Side-chain replacements in a minibinder against an ERCC4 domain

The surface covered by the binder had two parts: a helix near the target's C-terminus, with exposed leucines among charged and polar residues, and a neighbouring patch of loops. The target was an ERCC4 domain-containing protein from Desulfovibrio, and the binder was a helical miniprotein of 69 residues. Every structure here, like every gain, loss or unchanged result, was estimated by computation rather than measured.

Target sequence: MRILIDTREQLPLDFARYEVDVERATLATADYSLQGLENIVGVERKSESDLLGSLTQGRDRFERELARLRSYQLRAVVCETSWLRLAHGEYRSRMSPHACLQSIIGLSLRYEIPFLLVETRESAAYTVFHLFRHFLKQRTDELQALLKNQPAA

Starting binder: MTLKEVLLALAEAIARGQLTRARVNQVRQAVKRMGHFRYASPEEVRRIFAGNNRATVRFLRRFARRLPN

Folding the sequences together gives this model.
């Protein structure tokens, strides 16, 4: 497995604790993908402040990106914040907590993409790594099952 | 087995006539869901889904070459 990190990701997640190859590449969509699966795997990373900006001033651009991801097989928005922080307004944006949570619910449903609120950068790296590991395992197992008539088993 | 190794094994099995037509069609559908026909011409995609095993094998080997070792 080789994780691709988009060249525009200024502060990339740290995968050093995982036995995985990492490479910088230009991605058409999202911040994180897998080598050889770039057109079907995309994970967008949002810090808390990036998320609030994407829901307000960056809304149109963000929705265009969600629209591109909708056709991907593995797609997620991984957010470095919590539901409780957003619900309590524990952020610098003027966006109301109600408007913020309603936007997340509405966009998640409209674009059929999960918003994973994973609190920290460490949890974001864990989540991205294991999303990719599980996806590859499941797709590989599906294809390997089609070899079942092989005498090796 | 890695995804690369499984794709190469499937390509070899198809090339040797070791899979039923139904099983080869399942391979075609599984690869379609992976979106990799994006790098194939419309004509190549048409040959693959018309049941052309040589086109299918060629595509599986090309897909495998793009994956890490």
């Amino acid at each position: 497995m080789r994780i691709l990190i988009d060249t525009r990701e200024q502060l990339p997640l740290d995968f050093a604790r995982y036995e995985v190859d990492v490479e910088r590449a230009t991605l058409a969509t999202a911040d994180y993908s897998l080598q050889g699966l770039e057109n079907i795997v995309g994970v967008e990373r949002k810090s808390e402040s990036d998320l609030l900006g994407s829901l307000t001033q960056g809304r149109d651009r963000f929705e265009r990106e969600l629209a591109r991801l909708r056709s991907y097989q593995l797609r997620a928005v991984v957010c470095e914040t919590s539901w409780l922080r957003l619900a309590h307004g524990e952020y610098r944006s003027r966006m109301s907590p109600h408007a913020c949570l309603q936007s997340i619910i509405g966009l998640s449903l409209r674009y059929e993409i999960p918003f994973l609120l994973v609190e920290t950068r460490e949890s974001a790296a864990y989540t991205v790594f294991h999303l990719f590991r599980h996806f590859l395992k499941q797709r590989t197992d599906e294809l390997q099952a089609l070899l079942k008539n092989q005498p090796a088993a | 087995m890695t995804l690369k190794e499984v794709l190469l094994a499937l390509a070899e099995a198809i090339a040797r006539g070791q899979l039923t037509r139904a099983r080869v069609n399942q391979v075609r559908q599984a690869v379609k869901r992976m979106g990799h026909f994006r790098y194939a011409s419309p004509e190549e995609v048409r040959r693959i889904f018309a049941g052309n095993n040589r086109a299918t094998v060629r595509f599986l080997r090309r897909f495998a070459r793009r994956l890490p070792n």

At the outset, the binder's first two helices lay against target Leu143, Leu146 and Leu147, while its middle loop and C-terminal end met the target loop from Gln35 to Asn39. This design served as the current lead, and each variant was built on and compared with the lead of the moment.

1. With tyrosine in place of binder Arg23, methionine in place of Arg33 and lysine in place of Arg66, predicted affinity fell. Arg23 had hydrogen-bonded to the backbone of target Leu146, whereas the tyrosine reached toward target Asn149, Gln150 and Pro151. Uncharged methionine gave up the salt bridge to target Glu142, and position 66 stayed peripheral. Either change at the interface could have contributed.

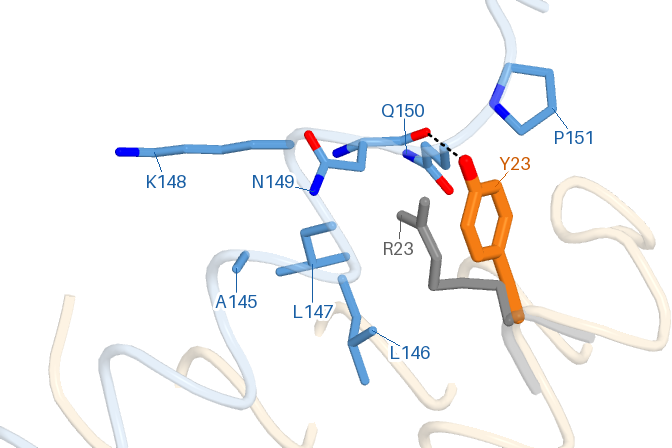
Tyrosine in place of binder Arg23 near target Leu146 and Asn149 to Pro151, with the old side chain gray, the new one orange and target residues blue. Throughout, dashed lines are the polar contacts of just the one model drawn; the text follows the consensus of the predictions, so the two can differ.

2. Tyrosine in place of Thr2, at the binder's N-terminus, underperformed in silico. Both side chains only grazed target Thr140, which binder Val6 now also contacted. The contacts did not explain the decline.

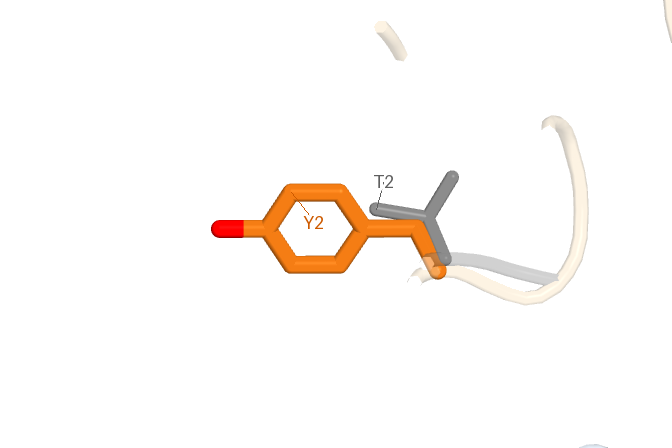
Tyrosine in place of binder Thr2, with no target residue close enough to draw.

3. Phenylalanine in place of binder Leu3, tryptophan in place of Leu10 and arginine in place of Ala30 were together predicted to be very damaging. Position 3 left target Leu37 for Leu136, Arg139 and Leu143, the tryptophan kept all three target leucines that Leu10 had touched, and the arginine paired with target Glu142. However, binder Ala9 lost target Leu147, and binder Arg23 and Val27 lost their packing against target Leu146. Three larger side chains may have propped the helices apart.

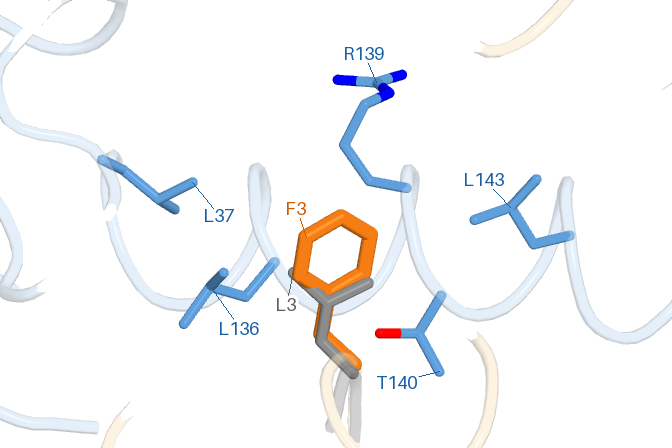
Phenylalanine in place of binder Leu3, with target Leu37, Leu136, Arg139, Thr140 and Leu143.

4. Phenylalanine alone in place of Leu10, in the binder's first helix, was predicted to bind far more weakly. The ring still met target Leu143, Leu146 and Leu147, but binder Ala9 and Val27 again lost their partners. Hydrophobicity was apparently not enough here, and a broad, rigid ring probably fitted less well than branched leucine.

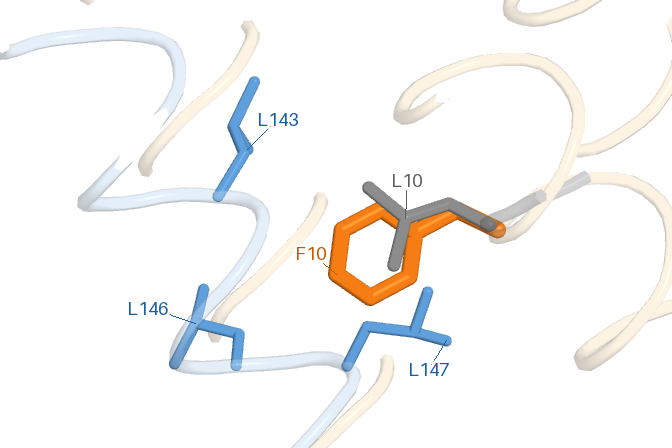
Phenylalanine in place of binder Leu10, facing target Leu143, Leu146 and Leu147.

5. A variant with methionine in place of binder Leu10, phenylalanine in place of Gln18 and asparagine in place of Leu19 was much less likely to bind, by the model. Methionine held target Leu146 and Leu147 but missed Leu143, and the two new loop residues merely brushed target Gln150. Binder Arg23 also lost its hydrogen bond to target Leu146. Incomplete packing at position 10 was a plausible cause, though it was not isolated.

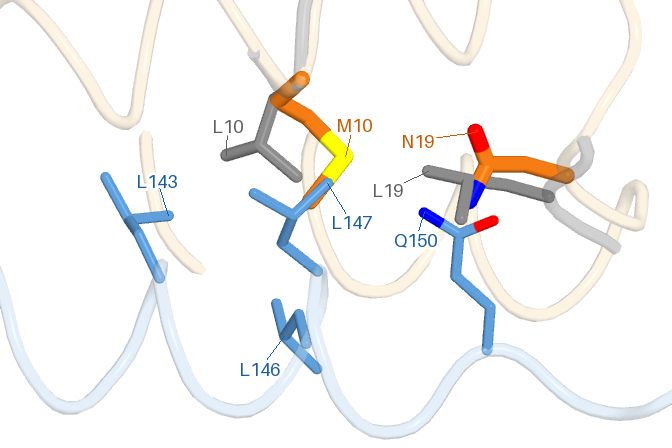
Methionine in place of binder Leu10 and asparagine in place of Leu19, with target Leu143, Leu146, Leu147 and Gln150.

6. Isoleucine in place of Leu67, in the binder's tail, was predicted to be tolerated. It kept the contact with target Gly36 and added Leu37, so this edge seemed to accept either branched hydrophobic shape. The extra contact brought no clear benefit, and the current lead stayed.

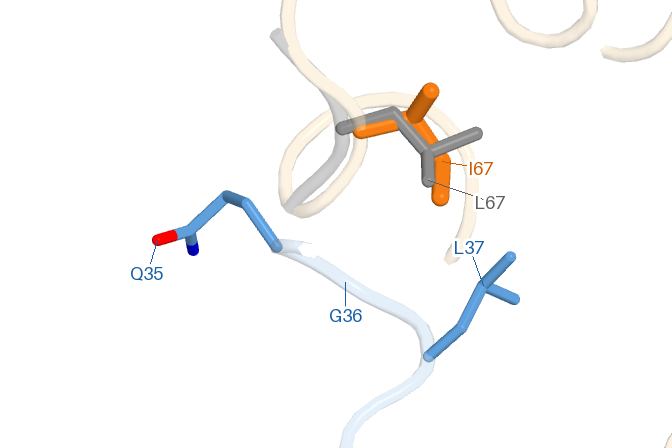
Isoleucine in place of binder Leu67, beside target Gln35, Gly36 and Leu37.

7. With aspartate in place of binder Leu3, arginine in place of Ala30 and lysine in place of Arg66, predicted affinity fell sharply. The aspartate surrendered the hydrophobic contact with target Leu37, and the lysine remained marginal. Arginine again formed a salt bridge with target Glu142, where alanine had hardly reached. That bridge had now appeared in two poor variants without rescuing either, although its own effect remained unknown.

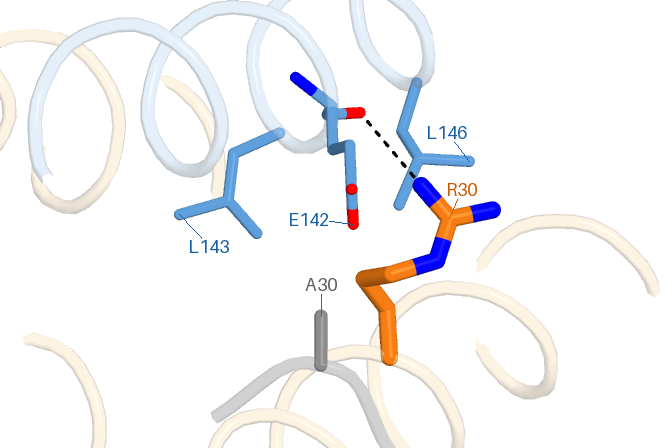
Arginine in place of binder Ala30, with target Glu142, Leu143 and Leu146.

8. Lysine in place of binder Leu10 underperformed badly in silico. It hydrogen-bonded to the backbone of target Leu143 and Leu146, but of the three leucines it lay against only Leu147. Binder Ala9 and Arg23 lost their hold on the target helix as well. A charge among nonpolar side chains is costly to bury, and the new bonds presumably could not make up for leucine's fit.

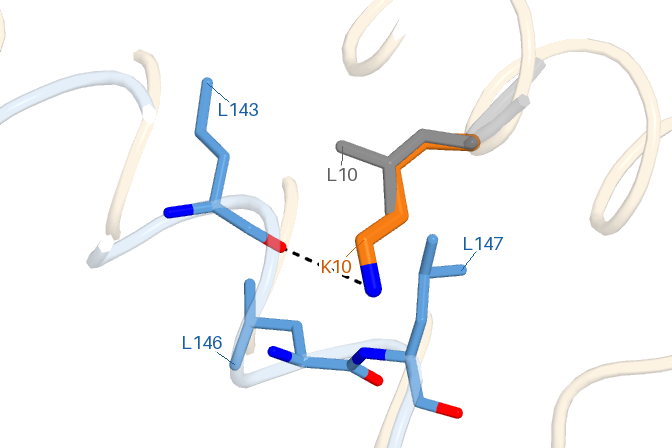
Lysine in place of binder Leu10, among target Leu143, Leu146 and Leu147.

9. Asparagine in place of binder Met1 left predicted affinity about level. Methionine had rested against target Gln144, while the shorter, polar asparagine only skimmed it and Thr140. This terminal contact seemed to contribute little.

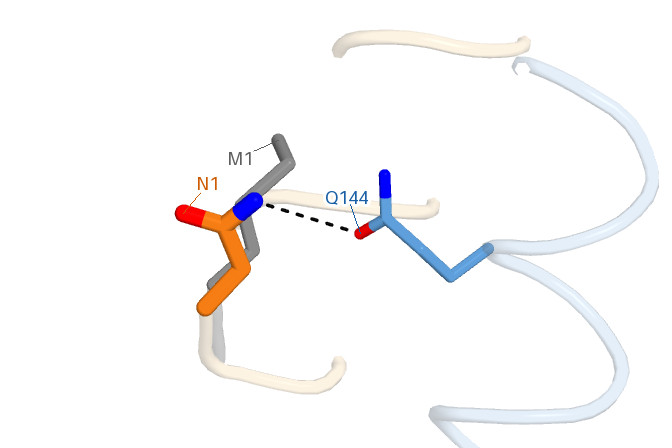
Asparagine in place of binder Met1, near target Gln144.

10. Isoleucine in place of Arg23, in the binder's second helix, was about as likely to bind as the current lead, by the model. It could not make arginine's hydrogen bond to target Leu146, but it kept the packing there and also touched target Asn149. An aliphatic side chain therefore appeared sufficient.

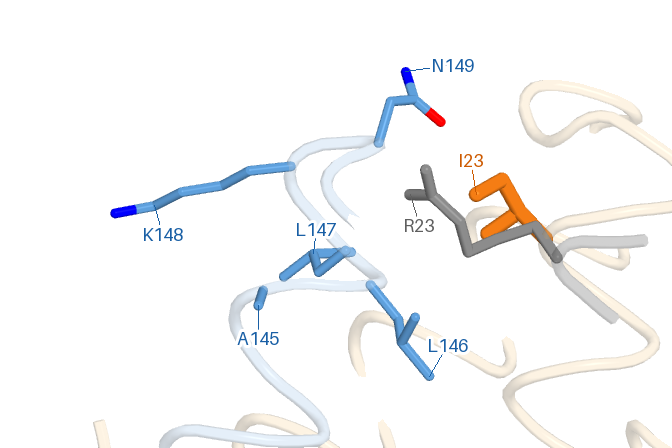
Isoleucine in place of binder Arg23, with target Ala145 to Asn149.

11. Tyrosine in place of binder Arg23, this time alone, was predicted to bind more weakly. The ring spread across target Leu146, Asn149, Gln150 and Pro151, but binder Leu10 lost target Leu146, as in the first variant. Since isoleucine had managed without the hydrogen bond, the likelier problem was that the ring disturbed the neighbouring leucine packing.

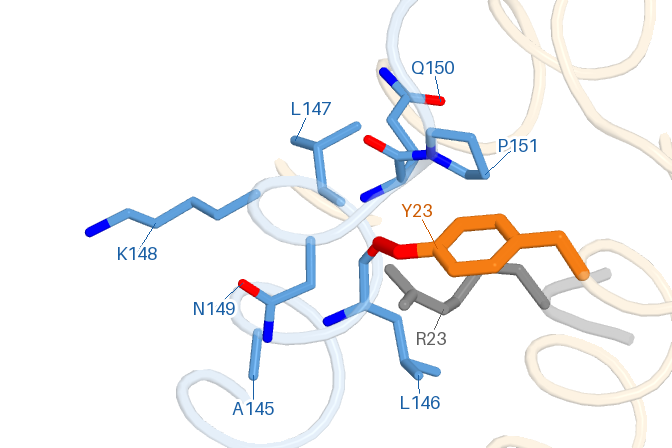
Tyrosine in place of binder Arg23, with target Ala145 to Pro151.

12. Asparagine in place of Ala30, in the binder's second helix, proved neutral in silico. It settled against target Leu143, which alanine had scarcely touched, suggesting room for a modest side chain. Hydrogen bonds from binder Gly35 to target Asn39 and from binder His36 to target Gly36 disappeared without evident net cost.

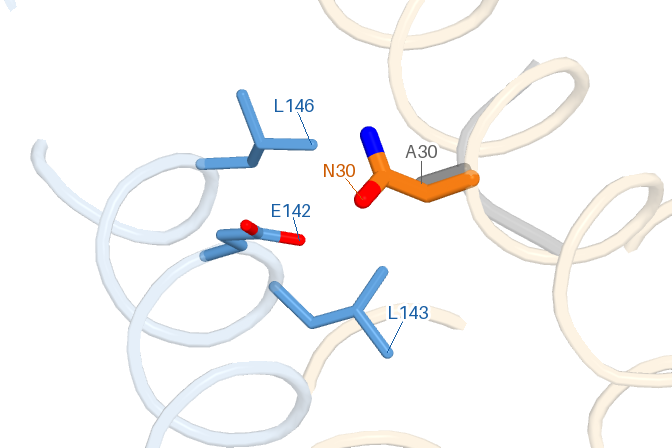
Asparagine in place of binder Ala30, with target Glu142, Leu143 and Leu146.

13. Arginine in place of binder His36, glycine in place of Phe63 and aspartate in place of Leu67 made binding far less likely, by the model. The original residues had all met target Gly36 or Leu37. The variant could not be placed reliably on the target, so its contacts were unknown. Removing two hydrophobic side chains may have undermined this patch or the binder's own fold.

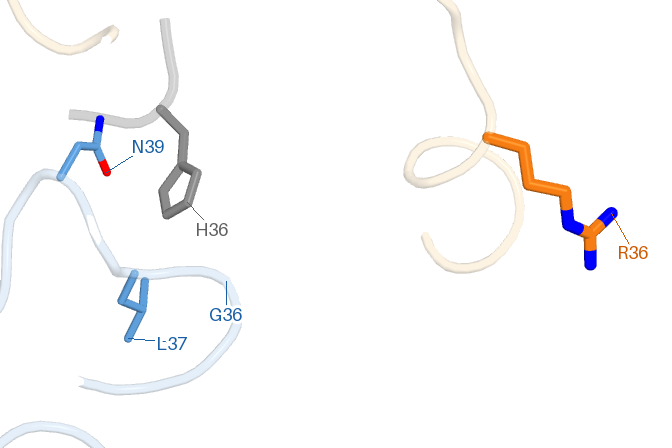
Arginine in place of binder His36 near target Gly36, Leu37 and Asn39, with the variant laid onto the earlier design's pose.

14. Leucine in place of Val31, in the binder's second helix, outperformed the current lead in silico and was carried forward. Neither residue touched the target consistently, so the effect was probably indirect, perhaps through packing within the binder. Binder Tyr39 gained hydrogen bonds to the backbone of target Glu38 and Asn39, and binder Met34 came against target Glu142. Meanwhile, binder Arg33, Gly35 and His36 each lost a hydrogen bond to the target.

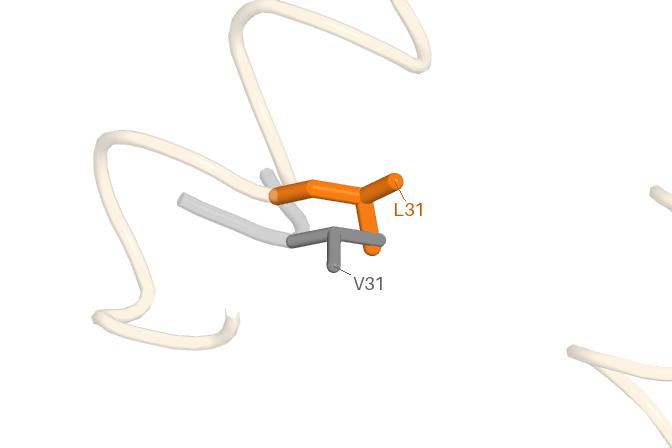
Leucine in place of binder Val31, with no target residue close enough to draw.

15. Arginine in place of binder Ala9, aspartate in place of Asn25 and serine in place of Arg38 were together predicted to be tolerated, and none was kept. Position 9 still met target Leu147, and position 25 stayed off the interface. Short serine gave up arginine's hydrogen bonds to target Asn39 and Ser71 and most of its contact with Ile40. Those interactions were either dispensable or offset by the other replacements.

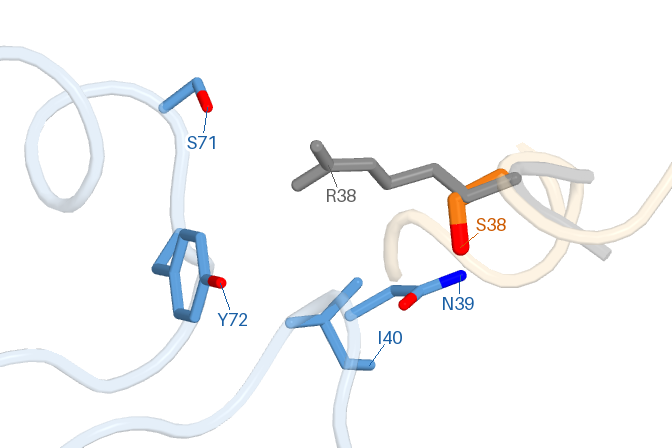
Serine in place of binder Arg38, with target Asn39, Ile40, Ser71 and Tyr72.

16. With lysine in place of binder Ala13, glutamine in place of Asn25 and phenylalanine in place of His36, predicted affinity rose, and all three were carried forward. Lysine lay against target Leu147 and phenylalanine against target Ile40, where the old residues had made only glancing contact, while position 25 again had no steady partner. Binder Thr20 and Arg23 also engaged target Asn149, though Arg23 lost its hydrogen bond to target Leu146. Lysine's hydrocarbon stem and the nonpolar ring plausibly covered more hydrophobic surface, but no single replacement could be credited.

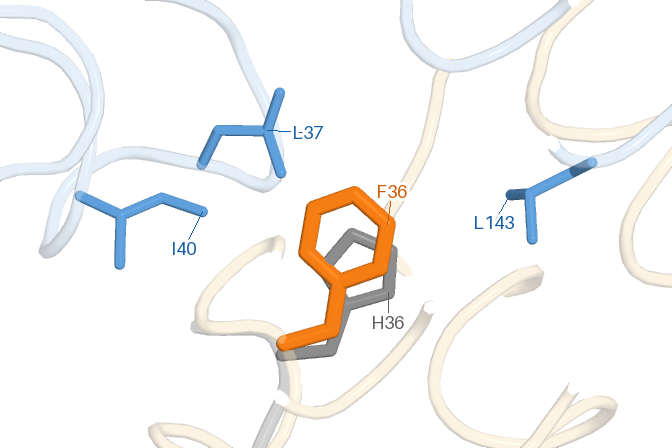
Phenylalanine in place of binder His36, with target Leu37, Ile40 and Leu143.

That variant was the best overall, combining Lys13, Gln25, Leu31 and Phe36 in the binder. It was predicted to bind far more tightly than the starting design, and its interface was modelled with confidence.

Final binder: MTLKEVLLALAEKIARGQLTRARVQQVRQALKRMGFFRYASPEEVRRIFAGNNRATVRFLRRFARRLPN

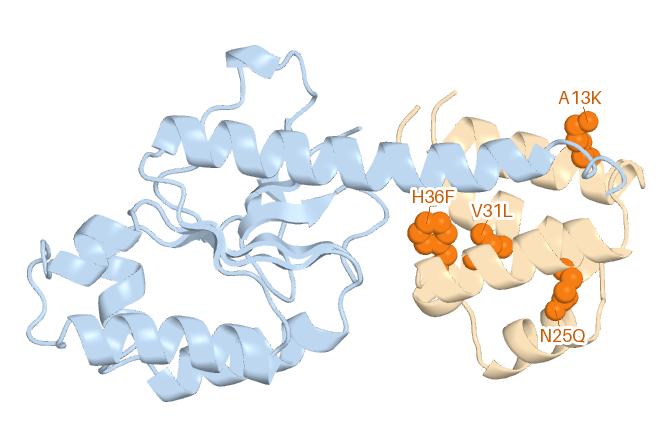
The whole final complex, with the target pale blue, the binder pale orange and the side chains that differ from the start as orange spheres.

Above all, the predictions favored a close aliphatic fit over target Leu143, Leu146 and Leu147. That meant leucine at binder position 10, supported by Val6, Ala9 and Val27, with arginine or isoleucine at 23. At the target loop, they favored nonpolar cover for Leu37 and Ile40, supplied by binder Phe63, leucine or isoleucine at 67, and Phe36, which arrived together with Lys13 and Gln25. Leucine was preferred at binder position 31, behind the interface. Polar contacts completed the best model, including binder Arg33 with target Glu142 and binder Tyr39 with the target loop backbone.

The predictions argued against phenylalanine or lysine at binder position 10, tyrosine at 2 or 23 and, less certainly, arginine at 30 or removal of the hydrophobic residues facing target Leu37. They gave little reward for new hydrogen bonds or salt bridges when the packing against the target's leucines suffered.